Client: An aspartate in one target loop is met by both chains of my antibody Fv. The target is a DUF3846 domain-containing protein.

Target sequence: MKATLLKVTGETVEISPVNGNCFTLKEAQSLVNGYVQVIDICPNKIMIMNEEGKFHFELNVEATRIALMNSAIFPDDYIAGDAIVCDDTMF

Starting design: VH: QVQLVQSGAEVKKPGSSVKVSCKASGGSFDSAIFSWVRQAPGQGLEYLGWIFPLADVTKYNEKFKGRVTITADKSTSTAYMELSSLRSEDTAVYYCARYDLPPLPRDDDVYYWGQGTMVTVSS VL: DVVMTQSPLSLPVTLGQPASISCRSSQSLLDSQGSLSVYWFQQRPGQSPRRLIYKVSNRDSGVPDRFSGSGSGTDFTLKISRVEAEDVGVYYCMQSGPDHYTFGQGTKLEIK

Folding the sequences together gives this model.
């Protein structure tokens, strides 16, 4: 199963869970550099991000674009730091 | 200081179009969200749509169903709102508003309004 | 659509006395990141609107501390601890939902 890591640098990386099915909490935390927050972005899709990302990291343009286009966050909100987009069954 | 200067008042015939400009100065144009709001005489505020140029996202109030087009020109730091198929009930003051998203830190949460543009639709 | 309902629509107040404006939403205004998207605007006669309060309770820069916002769930309040002559105008609450904003009807604040 495949997921997308959206780096704050603008880089997009295809990733997979180590077990092949779903990310463990520890694995997700490593990928976003801290404790995680999860939002729904559209049917069967989630975004995983750092729950304190706005304190520690810069605006993630692509993650913010995806969240806004899918009406997952309000217009005056944004996503900060690296983020994972995957099927909702993968976490 | 951030400033929003809108184009001048317009008188239009029913069925025509109007395009209102909103020139921004100060701050980063790309990282701002520009929204459009109107106010008919003696009425409250009504939202039309918004654009976020940095993320290339635009959203509209469904009430206007393809009559509204919102764009931004990064080279002139100008946002635009075009309303087509004008009707007499479109007579209003049209405002642009700007909200800056802070990249880091988050303490610059500021919101600005233009001076408004009167659009009069009459036969 | 999220409906924002203000009360009262007309608010005469004696100079120096407190004022309170309520705003009720038809549904929760908490976004997926836990942000509450309720805002208060002031429109003085003949002027563009000005934001007073963002995200329920945060005053904008330059807004006097006699203005305060509060609320949770679907019920939100703007308070002015001591009304001054310059506070005359129309006050709007607004929600910034994912697709579009909606405003309350407005509350006209007048002295006396």
């Amino acid at each position: 199963m495949k997921a997308t890591l959206l780096k704050v640098t603008g880089e997009t990386v295809e990733i997979s869970p180590v077990n092949g099915n779903c990310f463990t909490l520890k694995e997700a935390q490593s990928l976003v550099n801290g404790y995680v927050q999860v939002i729904d972005i559209c049917p069967n899709k989630i975004m995983i991000m750092n729950e304190e990302g706005k304190f520690h990291f810069e605006l993630n343009v692509e993650a913010t674009r995806i969240a806004l286009m899918n009406s997952a966050i309000f217009p005056d909100d944004y996503i900060a730091g690296d983020a994972i987009v995957c099927d909702d069954t993968m976490f | 200081q951030v400033q929003l200067v809108q184009s001048g008042a317009e008188v239009k015939k029913p069925g025509s179009s109007v395009k209102v400009s909103c020139k921004a100065s100060g701050g980063s144009f790309d990282s701002a969200i520009f929204s459009w709001v109107r106010q008919a005489p003696g009425q409250g505020l009504e939202y039309l749509g918004w654009i976020f140029p940095l993320a290339d996202v635009t959203k509209y109030n469904e009430k206007f169903k393809g009559r509204v087009t919102i764009t931004a020109d990064k080279s002139t730091s100008t946002a635009y709102m075009e309303l087509s198929s004008l009707r007499s009930e479109d007579t209003a003051v049209y405002y642009c508003a700007r909200y800056d998203l802070p990249p880091l830190p988050r303490d610059d949460d500021v919101y600005y309004w233009g001076q408004g543009t009167m659009v009069t639709v009459s036969s | 659509d999220v409906v924002m309902t203000q009360s009262p629509l007309s608010l005469p107040v004696t100079l120096g006395q407190p004022a309170s404006i309520s705003c009720r939403s038809s549904q929760s205004l908490l976004d997926s990141q836990g942000s509450l998207s309720v805002y208060w605007f002031q429109q003085r006669p003949g002027q563009s609107p000005r934001r007073l309060i963002y995200k329920v309770s945060n005053r904008d820069s330059g807004v006097p501390d006699r203005f305060s916002g509060s609320g949770s769930g679907t019920d939100f309040t703007l308070k002015i601890s001591r009304v001054e002559a310059e506070d005359v105008g129309v006050y709007y609450c607004m929600q910034s939902g994912p697709d579009h904003y909606t405003f309350g009807q407005g509350t006209k604040l007048e002295i006396k």

Consultant: That is Asp76, preceded by Phe74 and Pro75. Nearby, a target helix presents Val61, Thr64, Arg65, Leu68 and Met69. Binder residues carry HC or LC for heavy or light chain, unprefixed residues are the target's, and numbering is sequential along each chain. All structures and binding changes here are computed predictions, not observations.

Client: HC Ala55 rests against Arg65. Does changing HC alanine 55 to valine cost us any binding?

Consultant: No, predicted binding improves, and this becomes the parent, the design we build on. Valine keeps Arg65 and adds Val61 and Thor64, probably because its nonpolar branches fill space along the helix.

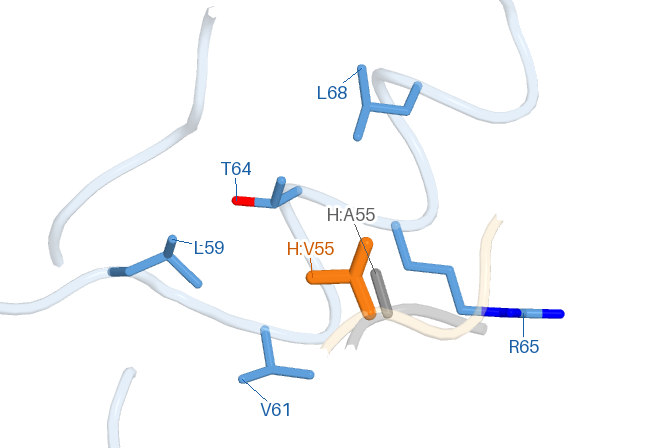
HC alanine 55 to valine near Val61, Thor64 and Arg65, with the old side chain gray, the new orange and target residues blue. Each close-up shows one of several predicted models, with close polar atoms joined by dashes; the description keeps to bonds found in a majority of the models.

Client: HC Val55 now touches those three helix residues. Compare HC valine 55 to glutamate with the parent: which binds more tightly?

Consultant: The parent, by a wide predicted margin. The variant has no reliable pose, but a charge likely suits this nonpolar contact poorly, even beside Arg65.

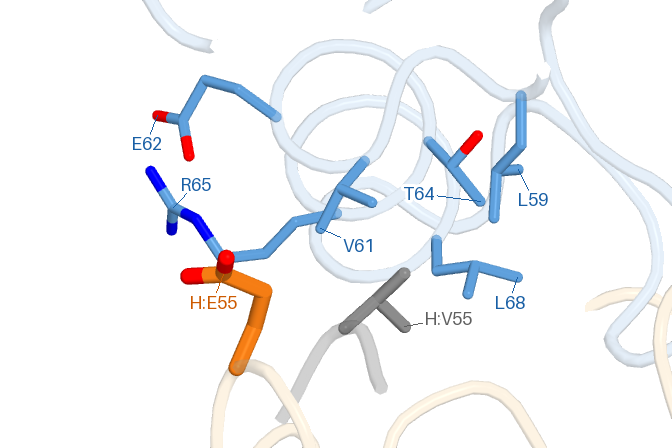
HC valine 55 to glutamate near Val61, Glu62 and Arg65.

Client: LC Gln33 touches Gln37, Met49 and Ile73, and hydrogen-bonds to Asp77 and the Tyr78 backbone. Does LC glutamine 33 to isoleucine strengthen the hold?

Consultant: No, modelled binding gets much weaker, with no dependable placement. Isoleucine cannot make the amide's hydrogen bonds, a plausible cause.

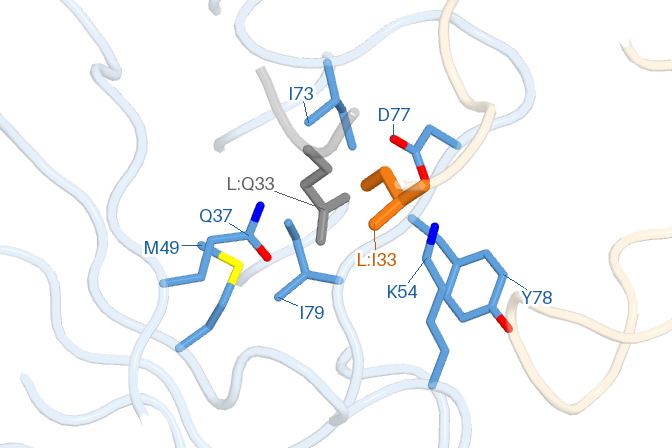
LC glutamine 33 to isoleucine, overlaid on the parent's pose near Gln37, Asp77 and Tyr78.

Client: This step combines HC valine 55 to aspartate, at the helix, with LC serine 96, glycine 97 and aspartate 99 each to leucine. LC Ser96 hydrogen-bonds to Asp76, LC Gly97 grazes Phe74 and Pro75, and LC Asp99 hydrogen-bonds to Ser71. Is there a cost?

Consultant: Yes, a large predicted loss, and the pose is uncertain. Added charge, crowding or missing hydrogen bonds could each contribute.

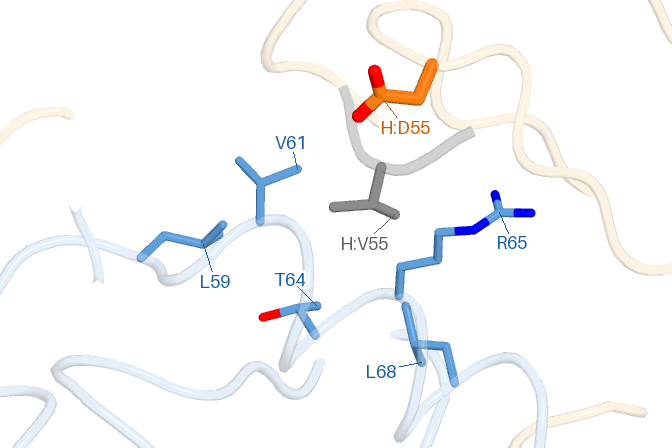
HC valine 55 to aspartate, overlaid on the parent's pose near Val61, Thor64 and Arg65.

Client: HC valine 55 to threonine puts a similar shape against Val61, Thor64 and Arg65. Which binds better, variant or parent?

Consultant: The parent is predicted to bind far better. Threonine retains only Arg65. A hydroxyl has replaced a methyl, suggesting that nonpolar character matters here as well as shape.

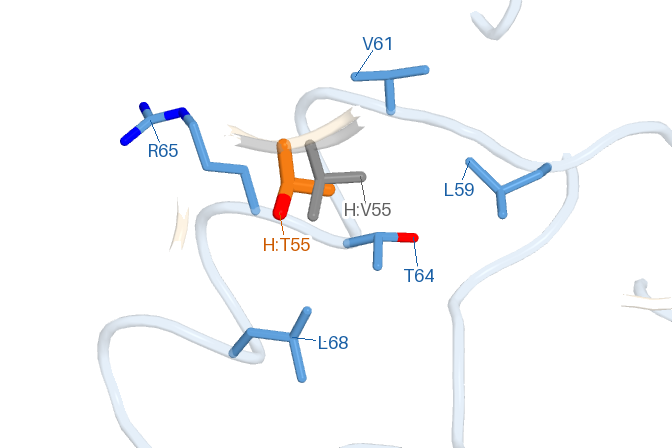
HC valine 55 to threonine beside Val61, Thor64 and Arg65.

Client: Take HC tryptophan 50 to leucine, HC valine 55 to glutamine, HC valine 57 to aspartate and LC tyrosine 39 to lysine. Alongside HC Val55's helix contacts, HC Trp50 touches Leu68 and Pro75, HC Val57 touches Arg65, Leu68 and Met69, and LC Tyr39 hydrogen-bonds to Asp76. Does the set strengthen binding?

Consultant: No, computed binding weakens. HC Gln55 hydrogen-bonds to Glu62, and salt bridges join HC Asp57 to Arg65 and LC Lys39 to Asp76, but HC Leu50 only brushes Met69. The polar gains apparently fail to repay the lost packing, though no single edit can be blamed.

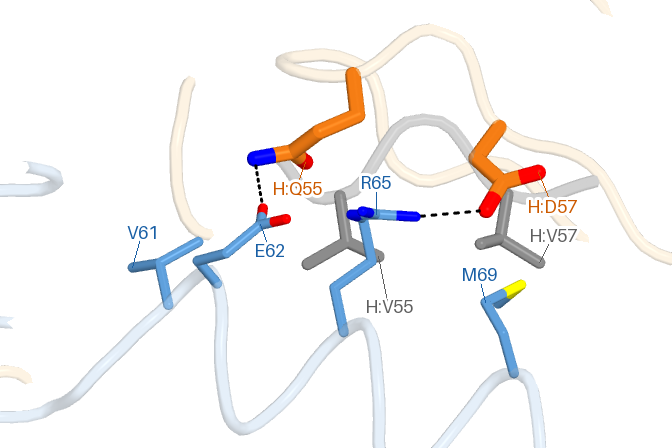
HC valine 55 to glutamine and HC valine 57 to aspartate near Glu62, Arg65 and Met69, with the parent overlaid on the new pose.

Client: Back at the residue bonded to Asp77 and the Tyr78 backbone, does LC glutamine 33 to tyrosine cost anything?

Consultant: Yes, predicted binding drops. Tyrosine lies against Lys54 and Asp77 but makes neither hydrogen bond. As with isoleucine, the amide seems to be missed.

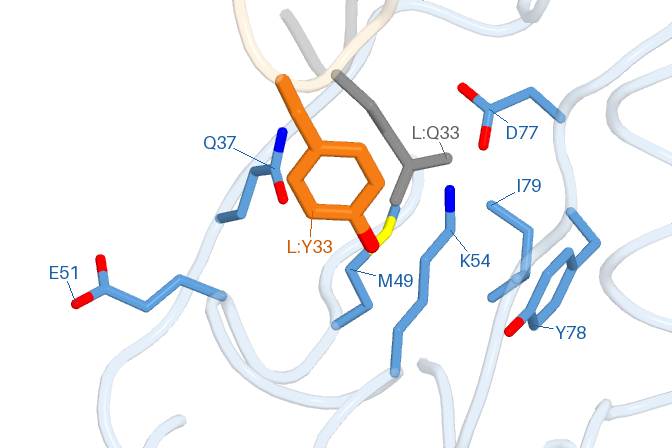
LC glutamine 33 to tyrosine near Lys54, Asp77 and Tyr78.

Client: LC Pro98 sits against Phe74. How does LC proline 98 to lysine compare with the parent?

Consultant: The parent is expected to bind more tightly. Lysine only skims Phe74 and Pro75; proline's compact ring probably seats the aromatic side chain better.

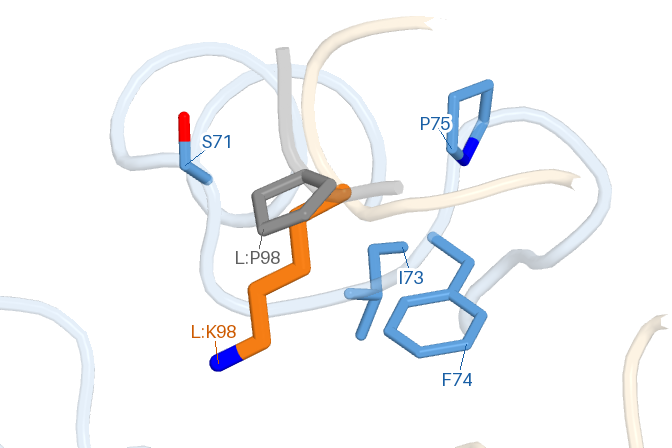
LC proline 98 to lysine beside Phe74 and Pro75.

Client: HC Val57 nestles among Arg65, Leu68 and Met69. Does HC valine 57 to phenylalanine tighten the grip?

Consultant: No, predicted binding falls sharply, and no trustworthy pose emerges. The ring may be too large for that space.

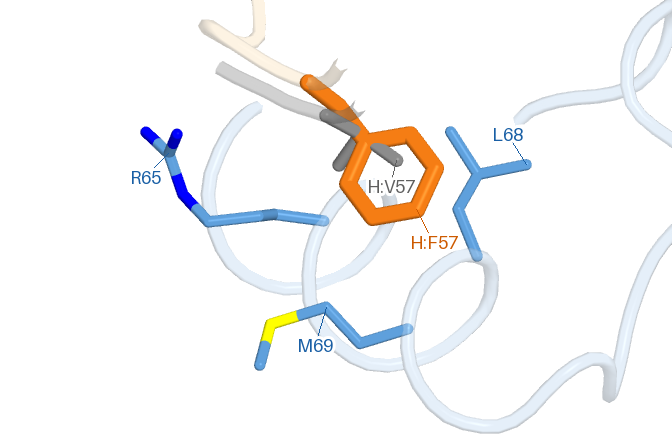
HC valine 57 to phenylalanine near Arg65, Leu68 and Met69.

Client: Does HC valine 55 to aspartate, alone this time, cost us binding at the Val61, Thor64 and Arg65 patch?

Consultant: Yes, the computed loss is large. Aspartate forms a salt bridge with Arg65 but leaves Val61 and Thor64, while HC Val57 loses Arg65 and Leu68. Packing appears to be worth more here than charge pairing.

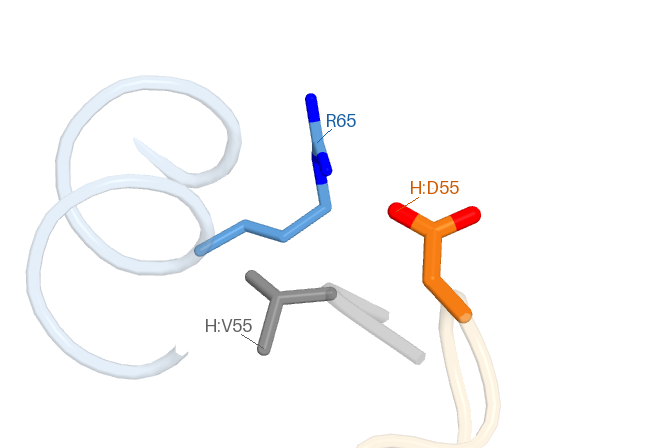
HC valine 55 to aspartate beside Arg65, with the parent overlaid on the new pose.

Client: LC Ser96 hydrogen-bonds to Asp76. Between LC serine 96 to methionine and the parent, which binds more tightly?

Consultant: The variant, by prediction, so it becomes the parent. Methionine gives up the hydrogen bond and lies along Pro75 and Asp76. Its flexible chain probably covers the loop better, although HC contacts also rearrange.

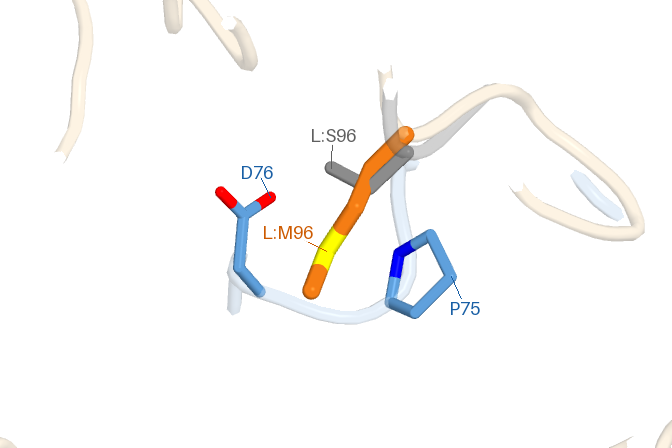
LC serine 96 to methionine beside Pro75 and Asp76.

Client: This step makes HC tyrosine 99 to aspartate, LC glutamine 33 to glycine, LC serine 35 to threonine and LC leucine 36 to isoleucine. HC Tyr99 touches Asp76 and hydrogen-bonds to the Pro75 backbone. LC Gln33 and LC Ser35 both bond to Asp77, while LC Leu36 has no stable contact. Is the hold stronger?

Consultant: No, it is predicted to be far weaker, with no reliable pose. Placing an acid near Asp76 and removing the glutamine amide are both suspects, but neither is isolated.

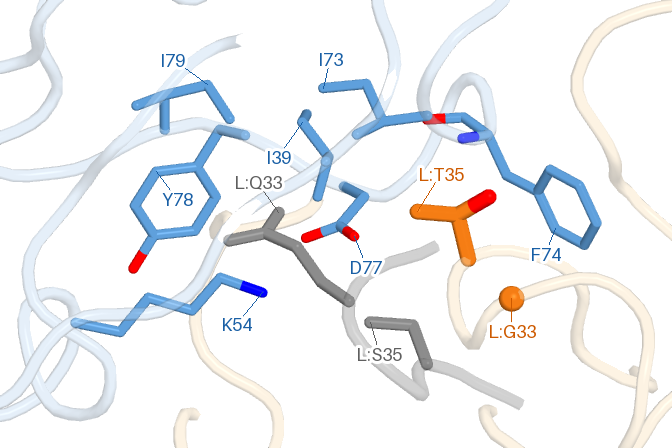
LC glutamine 33 to glycine and LC serine 35 to threonine, overlaid on the parent's pose near Ile73, Asp77 and Tyr78.

Client: Consider HC isoleucine 33 to threonine, HC leucine 101 to tyrosine, HC aspartate 108 to isoleucine and LC serine 37 to histidine. HC Ile33 grazes Pro75, HC Leu101 touches Asp76 and Tyr78, HC Asp108 has no lasting contact, and LC Ser37 hydrogen-bonds to Asp76. Do we lose anything?

Consultant: No, modelled binding improves, and all four edits enter the parent. HC Tyr101 spans Asp76, Asp77 and Tyr78 and hydrogen-bonds to the Pro75 backbone. LC His37 keeps the Asp76 bond and adds packing against Phe74 and Asp76. HC Thr33 and HC Ile108 make little or no contact. The two polar rings are the likeliest contributors, but credit belongs to the set.

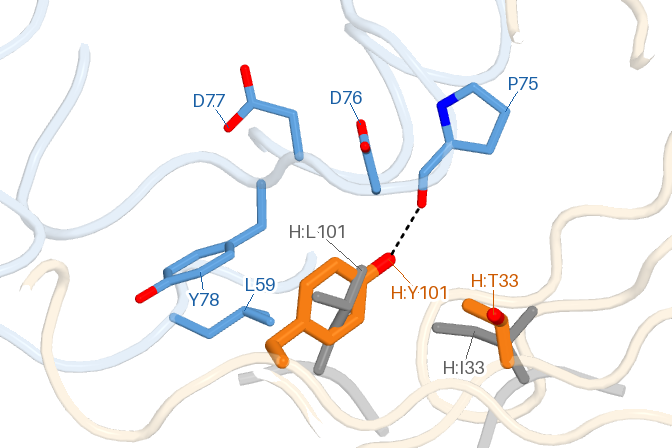
HC leucine 101 to tyrosine and HC isoleucine 33 to threonine near Pro75, Asp76, Asp77 and Tyr78.

Client: LC Asp99 hydrogen-bonds to Ser71. Which is tighter, LC aspartate 99 to threonine or the parent?

Consultant: Neither; they look equivalent in the predictions, so the parent stays. Threonine hardly reaches Ser71, but HC Lys59 regains a hydrogen bond to the Met69 backbone, which may compensate.

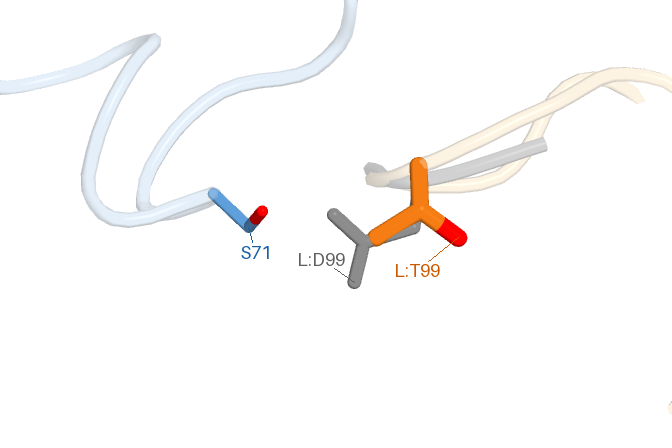
LC aspartate 99 to threonine beside Ser71.

Client: Does HC valine 57 to glycine, at the contact with Arg65, Leu68 and Met69, strengthen binding?

Consultant: No, expected binding is much weaker. Glycine only brushes Met69, the binder shifts, and HC Val55 loses Val61 and Thor64. Together with the phenylalanine result, this suggests a need for intermediate size.

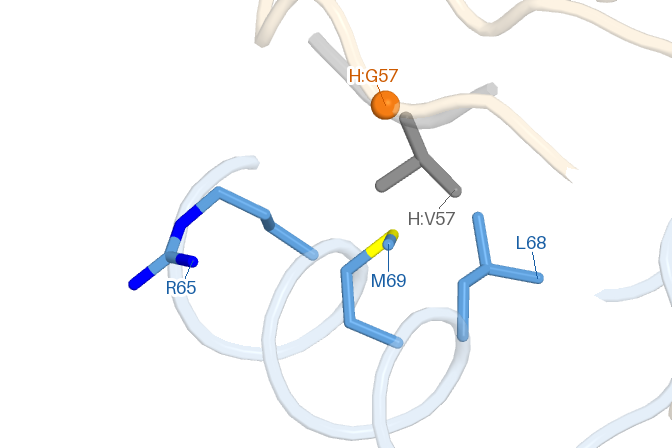
HC valine 57 to glycine near Arg65, Leu68 and Met69.

Client: HC Phe52 leans on Leu59 and Leu68. Does HC phenylalanine 52 to isoleucine carry a cost?

Consultant: No, predicted binding stays about level, and the parent is kept. Isoleucine makes only glancing contact with Leu68 and Pro75. Other contacts come and go, and HC Pro102 reaching Leu59 and Tyr78 may offset the losses.

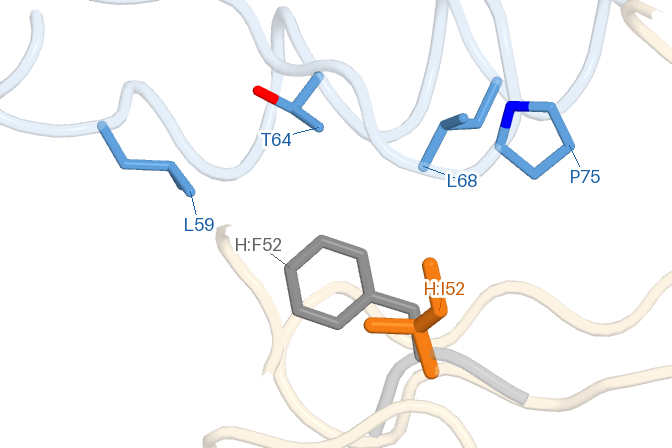
HC phenylalanine 52 to isoleucine near Leu59, Leu68 and Pro75.

Client: Which design comes out best overall?

Consultant: The one carrying HC Thr33, Val55, Tyr101 and Ile108 with LC His37 and Met96. It is predicted to bind far better than the start, with a confidently modelled interface.

Final design: VH: QVQLVQSGAEVKKPGSSVKVSCKASGGSFDSATFSWVRQAPGQGLEYLGWIFPLVDVTKYNEKFKGRVTITADKSTSTAYMELSSLRSEDTAVYYCARYDYPPLPRDIDVYYWGQGTMVTVSS VL: DVVMTQSPLSLPVTLGQPASISCRSSQSLLDSQGSLHVYWFQQRPGQSPRRLIYKVSNRDSGVPDRFSGSGSGTDFTLKISRVEAEDVGVYYCMQMGPDHYTFGQGTKLEIK

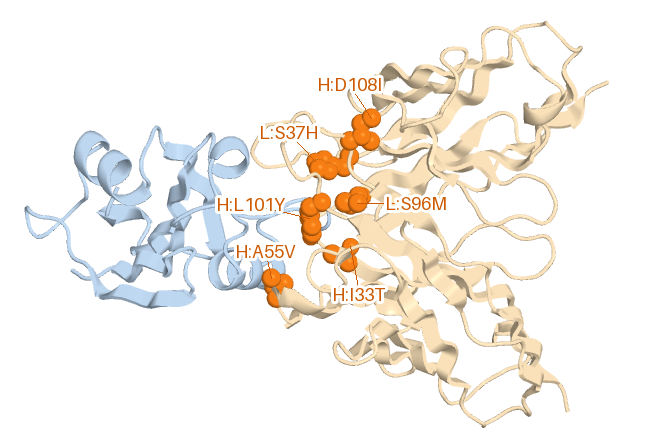
The final complex, with the target pale blue, the binder pale orange and side chains that differ from the start as orange spheres.

Client: So what does this target want from a binder?

Consultant: At the helix, the predictions favor compact nonpolar side chains: valine at HC 55 and HC 57, flanked by HC Trp50 and HC Leu54. They disfavor polar or acidic replacements at HC 55, even with a salt bridge to Arg65, and both phenylalanine and glycine at HC 57.

Along the loop from Phe74 to Tyr78, they favor packing combined with hydrogen bonds. LC Met96, LC Pro98 and HC Tyr99 supply packing, while HC Tyr101, LC His37 and LC Tyr39 offer rings that can hydrogen-bond. HC 52 and LC 99 each tolerate the substitution tried. The predictions argue against lysine at LC 98 and for keeping LC Gln33: its replacements fare worse in earlier parents, although it is not among the final design's steady contacts.